Shaping a nanobody interface on the diphtheria toxin repressor

This site on the diphtheria toxin repressor of Actinomycetes poses a mixed chemical problem. Its helices, strands and loops put nonpolar side chains beside acidic groups and exposed backbone, so a binder must cover greasy surface while compensating any polar group it strips of water.

The target sequence is: MDLSEITPVAQDYLKVIWAATEWGGPPITATALAARMGTTTPNVSDTVKRLAAQGLVEYQPYKPVMLTERGEKYAIAMVRRHRLLETFLATTLGYPWEEVHDEAERLEHAASETMIERIEALLGNPATDPHGDPIPTATGQISRSINATRLTHATPGDYEIIRISDADSSQLAGFRRQEIVPGAIVNVAGAGPHQDRVLLTDADGKTIVLTPEQAGVIWVAPSPGVGGSTPL

The starting nanobody (VHH) is: QVQLQESGGGLVQAGGSLRLSCAASGFTLGTYLMGWYRQAPGKEREFVAWILGGVNTKYADSVKGRFTISRDNAKNTVYLQMNSLKPEDTAVYYCARGNFLLGGKLKYWGQGTQVTVSS

Modelled complex:
């Protein structure tokens, strides 16, 4: 499979269509795709029809855009490039995590398979990117967190933050300042006097207050707490 | 359920070698910053080495050329190979997990393993 056989625009569309359902969202409509691509619904319709003629998507008017098996393979290959580049930019080149998405978007269309494989080896074959999104393997295998749920739906208890959406860069910068990042352990409080807020306690005992909008972009998985010793 | 379990410590004569292991559970090593720190009696905990990703490493000046940090992602384990040990290396050695997004702030620590180097 050779990604250079399809255009950068096609690569972007397939990636976005695939990502729409990754974390529990509905299959993407042409209208939602137009919003995500920053274009008009007629332009999306024209592009999706061309992708369908290439055997990459299945599309009917007023129905969600679905990937074919072939289209999914291209999409996963592009997602792999994107997430490896984000991880490289953040861990090796020091980019803030709210800036890596846009830079990876600029680089991913030009990167060779050799470059991507060498970046992956340099990084130690990472399983997730800086935002907690899984990085597909070279064969297209994806390890998913089976027990992950949105923070807004979490019952009271201890959780690990698994993934945070990177859609809003200012929100990501705010999360970093509050130490709300993938891998952090938090306790989710039960309902209290702030029912329009989500209350967390971090591993240091600090209280963190989130709006429903903020909590809605955070995925967590149950965790029985932090292990290990306190050094003397 | 983030857990770090050190092993491989013990008593060794000066000039000898030890290999410490840090088995991680409850998370995949991935892109986390993983480090070794040590604390001698009556002293503050000091940095020994860290590894980020597969090859990005740093060492304290006192251990450069003698110690090597490495990781095995398939075994979810970080290692510290300690050669040419000196009595000054006597300490409790701790494995720690940091997050590079937070400036390497270390929030999760193992229980430690004693290394004693006799003269």
């Amino acid at each position: 499979m050779d990604l250079s056989e399809i255009t950068p625009v096609a690569q972007d569309y397939l990636k976005v269509i695939w990502a729409a359902t990754e974390w529990g969202g509905p299959p993407i409509t042409a209208t939602a795709l137009a919003a995500r691509m920053g274009t008009t619904t007629p332009n999306v319709s024209d592009t999706v029809k061309r992708l369908a003629a290439q055997g990459l998507v299945e599309y009917q008017p007023y129905k969600p855009v679905m990937l074919t098996e072939r289209g999914e393979k291209y999409a996963i290959a592009m997602v792999r490039r994107h997430r490896l580049l984000e991880t490289f930019l953040a861990t090796t080149l020091g980019y803030p995590w709210e800036e890596v998405h846009d830079e990876a978007e600029r680089l991913e269309h030009a990167a060779s398979e050799t470059m991507i494989e060498r970046i992956e080896a340099l990084l130690g074959n990472p399983a997730t990117d800086p935002h907690g999104d899984p990085i597909p393997t070279a064969t297209g295998q994806i390890s998913r967190s089976i027990n992950a749920t949105r923070l807004t739906h979490a019952t009271p208890g201890d959780y690990e933050i698994i993934r945070i959406s990177d859609a809003d860069s200012s929100q990501l910068a705010g999360f970093r300042r509050q130490e709300i990042v993938p891998g952090a352990i938090v306790n989710v409080a039960g309902a209290g006097p702030h029912q329009d807020r989500v209350l967390l306690t971090d591993a240091d005992g600090k209280t963190i207050v989130l709006t429903p909008e903020q909590a809605g972009v955070i995925w967590v998985a149950p965790s029985p707490g932090v292990g290990g010793s306190t050094p003397l | 359920q983030v857990q770090l379990q050190e092993s491989g410590g013990g008593l060794v004569q000066a000039g000898g070698s030890l290999r410490l292991s840090c088995a991680a559970s409850g998370f995949t090593l991935g892109t986390y910053l993983m480090g070794w720190y040590r604390q001698a009696p009556g002293k503050e905990r000091e940095f020994v080495a860290w590894i980020l990703g597969g090859v990005n490493t740093k060492y304290a000046d006192s251990v450069k050329g003698r110690f090597t940090i490495s990781r095995d992602n398939a075994k979810n384990t970080v290692y510290l190979q300690m050669n040419s040990l000196k009595p000054e290396d006597t300490a409790v050695y701790y494995c720690a997990r940091g997050n590079f997004l937070l400036g390497g702030k270390l929030k999760y620590w193992g229980q430690g393993t004693q290394v004693t180097v006799s003269s």

All structures and binding effects described here are computed predictions, not measurements. Residues are numbered sequentially along each chain, without an antibody numbering scheme. Every mutation is in the binder, and each variant is built on and compared with the current lead, initially the starting design.

The first variant, T31F, replaces a CDR1 threonine that rests on target P126. It is inferior by the score and is set aside. No reliable bound arrangement emerges, so crowding by the larger ring is only a possible explanation.

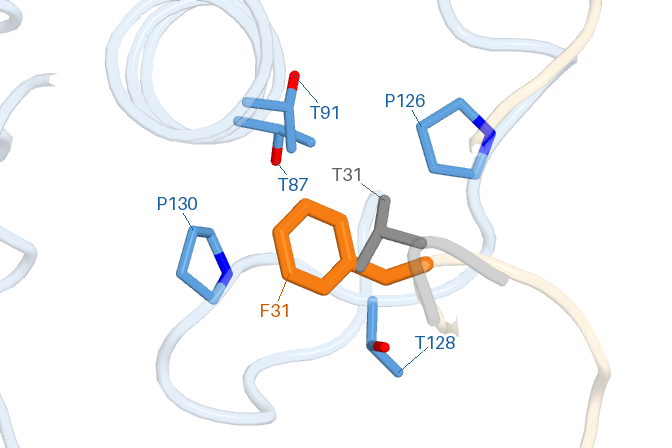
T31F near target P126, T128 and P130, with the old side chain gray, the new one orange and target residues blue. In every panel, a dashed line is a polar contact in that particular model; a bond that most other predictions lack is treated as absent in the text.

G26Y/L102N changes a CDR1 glycine that grazes target E160 and a CDR3 leucine lying against target E179 and V181. The pair comes out far behind in the prediction, and its placement is uncertain. A polar amide may cover the target valine poorly, although the new tyrosine could also be responsible.

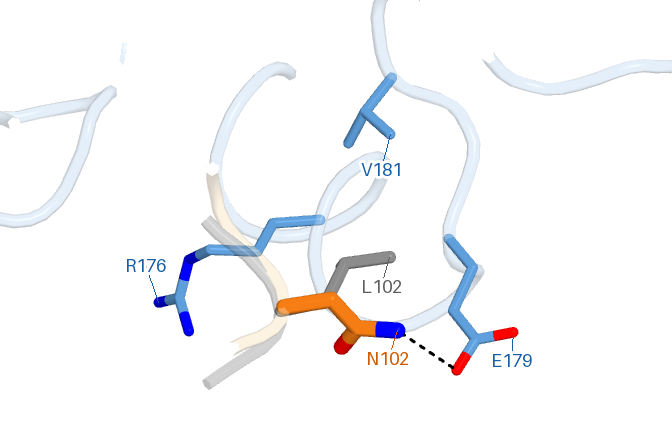
L102N beside target R176, E179 and V181.

F100L alters the CDR3 phenylalanine that covers target A90, T91 and P130. This variant is inferior by the score and gives no dependable model of the complex. Leucine is also nonpolar, which suggests that the ring's size or flat shape matters.

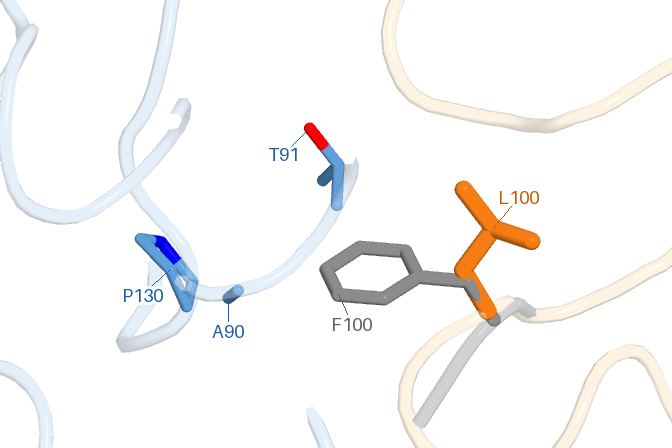
F100L with target A90, T91 and P130.

L52I/L101P replaces two leucines, one in CDR2 touching target T91 and one in CDR3 touching target W97 and V181. The prediction puts it far behind, without a trustworthy pose. Proline shortens the side chain and constrains the backbone, making it the likelier cause, but neither mutation is tested alone.

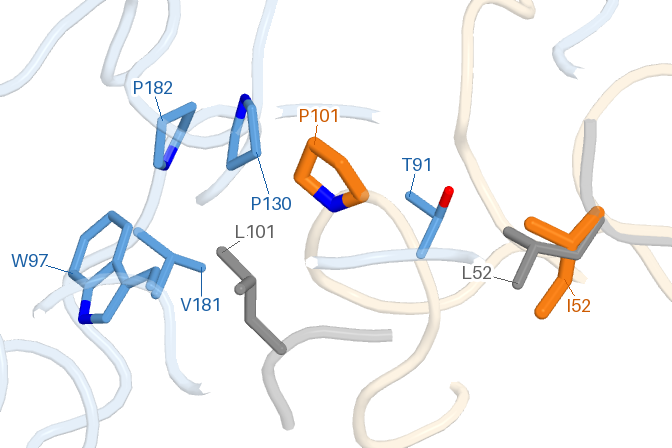
L101P and L52I laid onto the earlier design's pose, near target T91, W97 and V181.

G54I adds a side chain to a CDR2 glycine whose backbone hydrogen-bonds to those of target L122 and L123. It comes out about level, so the starting design remains the current lead. Isoleucine keeps only the bond to target L122 but leans on that residue and target G124, perhaps offsetting the loss.

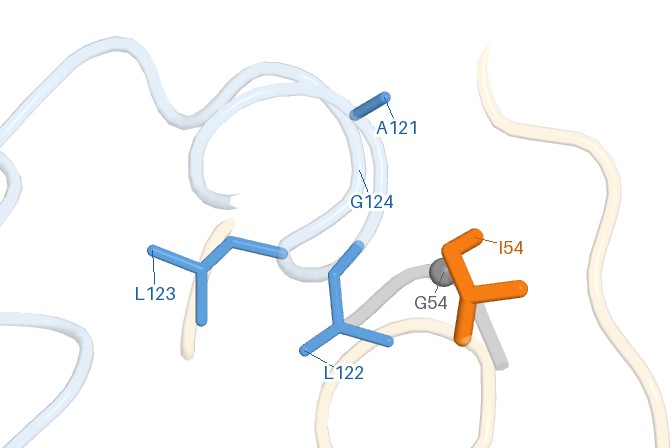
G54I alongside target A121 through G124.

G30S/F100Y changes a CDR1 glycine at the edge of target A127, together with the phenylalanine over target A90, T91 and P130. The pair is superior by the score and becomes the current lead. Serine hydrogen-bonds to the backbone of target A127, tyrosine stays on target A90 and T91, and binder L101 now reaches target P130. Adding a polar link while preserving the ring plausibly helps, though the credit cannot be divided.

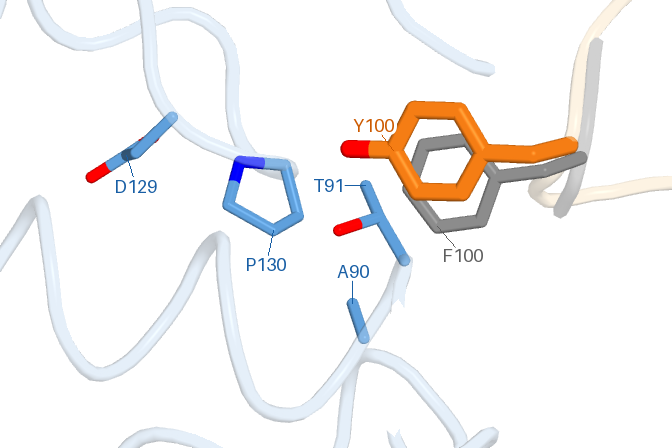
F100Y among target A90, T91, D129 and P130.

T31F is now made in this background, where the threonine only brushes target P126, A127 and T128. It comes out behind in the prediction. The ring settles on target T128, while binder Q1 and Q3 lose contact with target G227. Accommodating the ring may shift the whole nanobody.

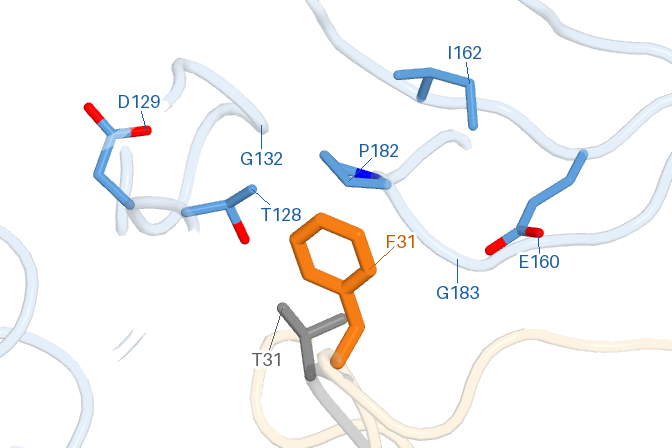
T31F near target T128, D129 and P182, with the old binder laid onto the new pose.

N99D alters a CDR3 asparagine that hydrogen-bonds to the backbone of target P182. It is far inferior by the score, and the complex cannot be modelled with confidence. A proline's backbone offers only an acceptor, its carbonyl oxygen. Asparagine can donate to it and charged aspartate cannot, which probably explains why so small a change costs so much.

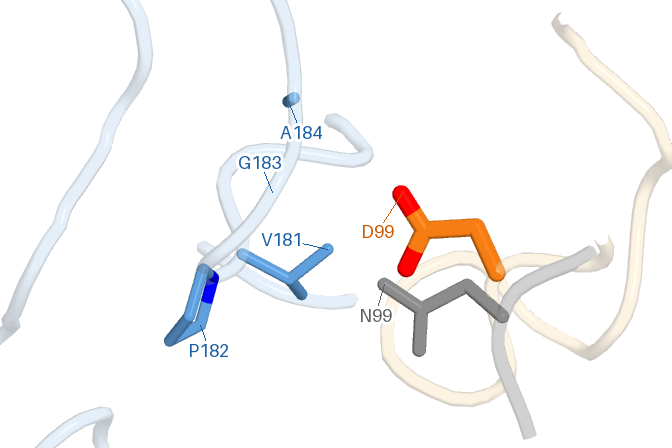
N99D laid onto the earlier design's pose, beside target V181 through A184.

T31H/G54T replaces the threonine skimming target P126 through T128 and the glycine bonded to target L122 and L123. The variant comes out behind. Histidine touches target N125 and makes a backbone bond with target A127, but T54 loses both of glycine's bonds. Binder V55 also leaves target L122, and binder Q1 and Q3 leave target G227, so the losses seem to outweigh the gains.

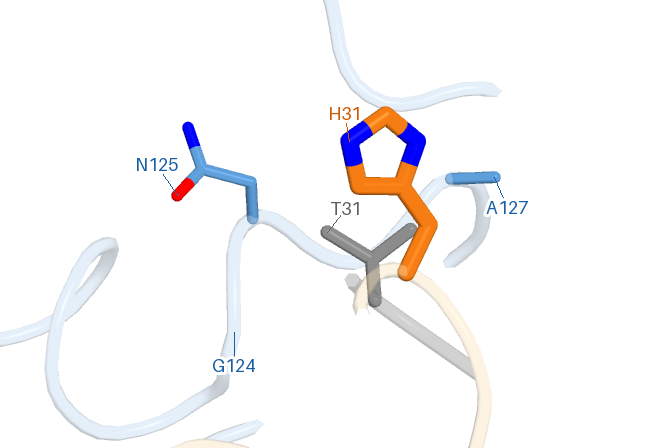
T31H near target G124, N125 and A127, with the old binder laid onto the new pose.

G53M/L102I changes a CDR2 glycine in faint contact with target L122 through G124, and the leucine on target E179 and V181. It is far inferior by the score, with no convincing placement. Methionine may lack room, or isoleucine's branch near the backbone may fit poorly.

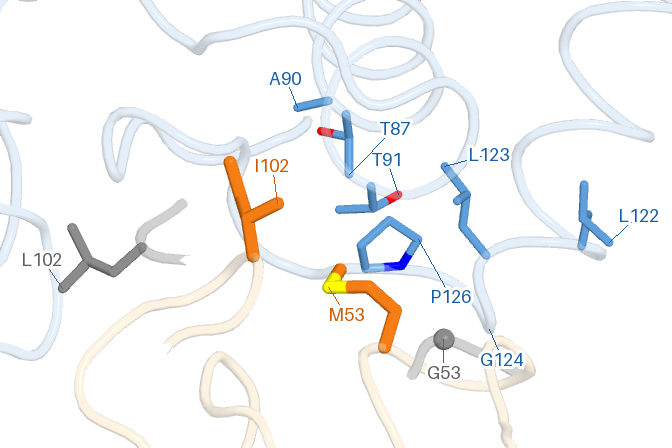
The G53M/L102I variant, with target T91, L122, L123 and G124.

G54N/L106V pairs a change at the glycine bonded to target L122 and L123 with one at a CDR3 leucine that has no consistent target contact. It comes out ahead in the prediction, and both mutations join the current lead. N54 keeps the backbone bond to target L122 and adds a hydrogen bond to the backbone of target A121. Binder N56 gains one to the backbone of target T91, although binder Q1 and Q3 let go of target G227. The new bonds offer a likely explanation, but V106, still away from the target, could contribute indirectly.

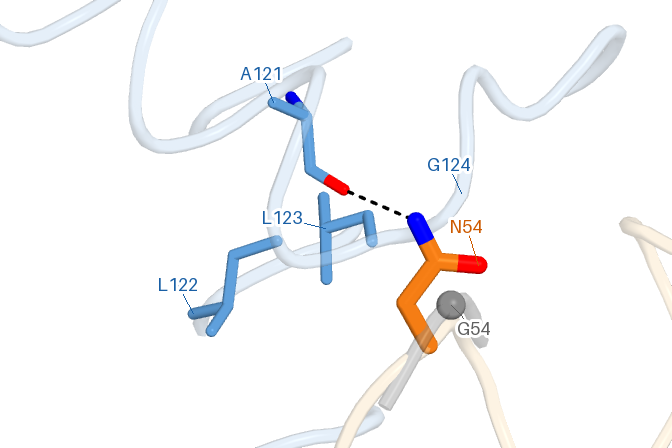
G54N alongside target A121 through G124.

V55W/K105R enlarges a CDR2 valine on target L122 and a CDR3 lysine that forms salt bridges with target E179 and D204. The result is inferior by the score. Tryptophan finds no new partner, and arginine retains only the bridge to target E179. The missing charge pair may matter, though the added bulk cannot be excluded.

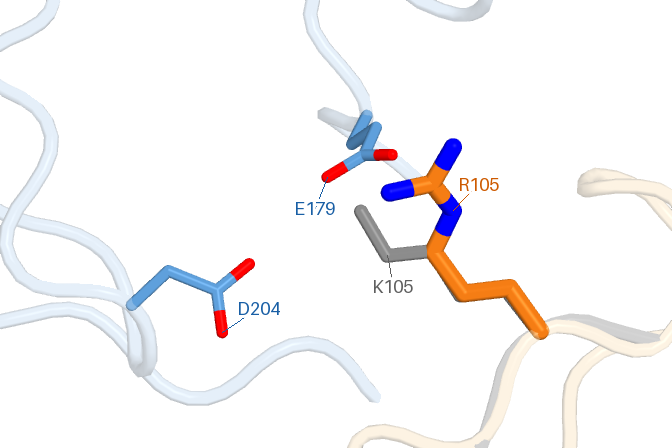
K105R with target E179 and D204.

S30N/Y108E replaces the serine, now only loosely touching target L123 through A127, and a CDR3 tyrosine lying on target I185. It is roughly even by the score and is not kept. Asparagine bonds to the backbone of target N125 and, along with binder T31, contacts target P126, while glutamate has no stable partner. Gains in one loop may cancel losses in the other.

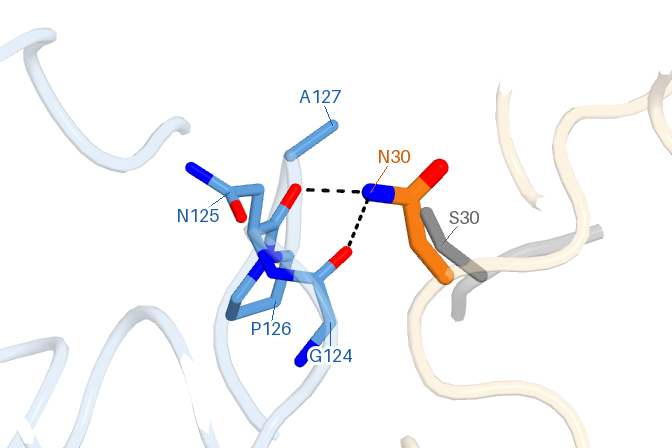
S30N beside target G124 through A127.

Y100R replaces the ring resting on target A90 and T91. It comes out far behind in the prediction. Arginine still touches target T91 and bonds to the backbone of target D129, but it leaves target A90, and binder N56 loses its bond to target T91. As with leucine, the result suggests a preference for an aromatic ring.

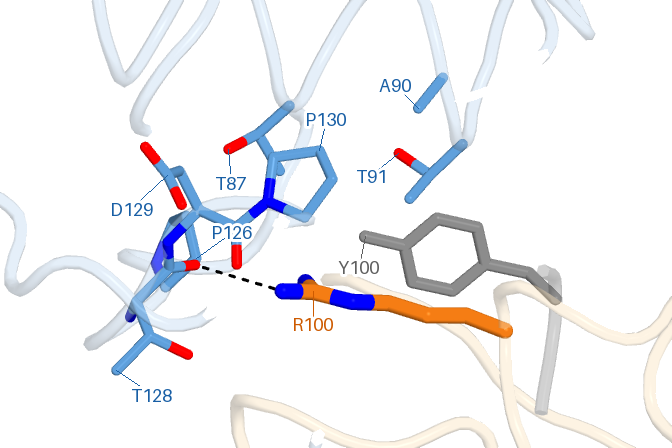
Y100R among target A90, T91, D129 and P130.

K107H changes a CDR3 lysine that forms salt bridges with target E179 and D204. It is superior by the score and becomes the current lead. Histidine gives up those bridges, hydrogen-bonds to the backbone of target G183 and lies against target A184 and I185. Binder T28 and T31 engage target A127, and binder R97 pairs with target E160. In exchange, binder N56 loses its bond to target T91, and binder Y100 and K105 lose their packing on target A90 and E179, respectively. Since K105 still bridges to both acids, a ring fitted to the target strand may be worth more than a second lysine.

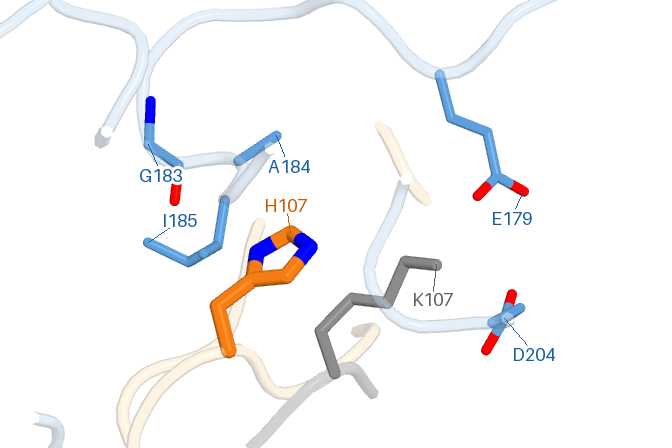
K107H with target E179, G183, A184, I185 and D204.

T31P/L33Y changes the threonine now bonded to the backbone of target A127 and a CDR1 leucine without a lasting target contact. The prediction is about level, and the current lead stands. Proline rests on target P126, while tyrosine stays unengaged. Binder S30 trades its bond to target N125 for bonds to target L123 and A127, and binder R71 bonds to target G124, apparently an even exchange.

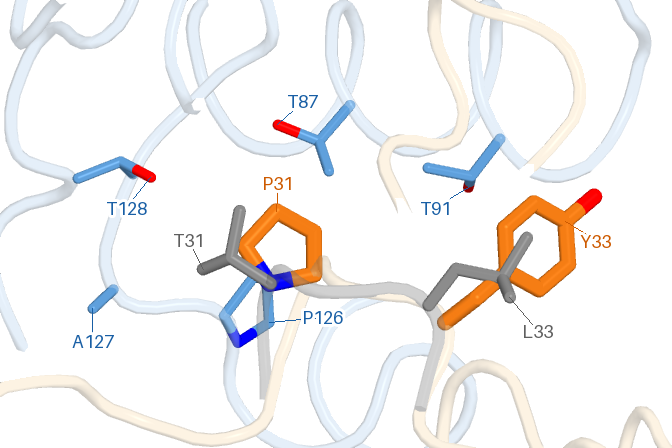
T31P and L33Y, with target T91, P126, A127 and T128.

The best design overall carries G30S/G54N/F100Y/L106V/K107H. It comes out far ahead of the start in the prediction, and its interface is modelled with confidence.

Its sequence is: QVQLQESGGGLVQAGGSLRLSCAASGFTLSTYLMGWYRQAPGKEREFVAWILGNVNTKYADSVKGRFTISRDNAKNTVYLQMNSLKPEDTAVYYCARGNYLLGGKVHYWGQGTQVTVSS

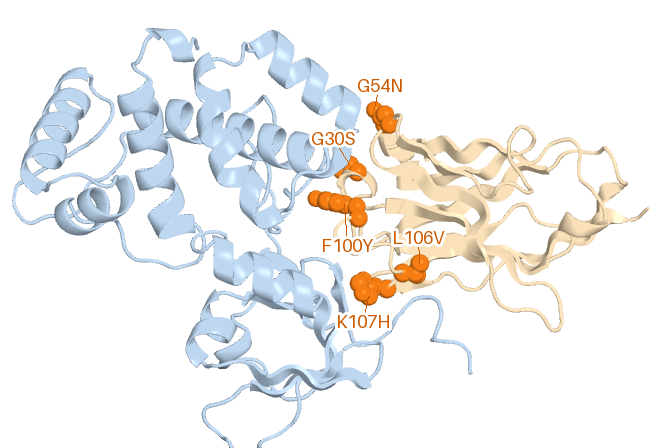
The whole final complex, with the target pale blue, the binder pale orange and side chains that differ from the start as orange spheres.

For this target, the predictions favor a nonpolar center surrounded by hydrogen bonds to the target backbone. The center has an aromatic ring at binder position 100 and a leucine at 52 against target T91, with binder L101 and L102 covering target W97, E179 and V181. Support for the leucines comes only from their contacts and from paired mutations.

Around that center, the clearest preferences are for binder N99, donating to target P182, and binder H107, fitted against target G183 through I185. Small polar residues, binder S30 and N54, suit the backbone near target N125 and A121, though each arrives with a second mutation. Binder R97 supplies positive charge for target E160, as binder K105 does for target E179 and D204.

The predictions argue against aspartate at binder position 99, leucine or arginine at 100, and phenylalanine at 31. With less certainty, they also discourage proline at 101, bulk at 53 and replacing the leucine at 102.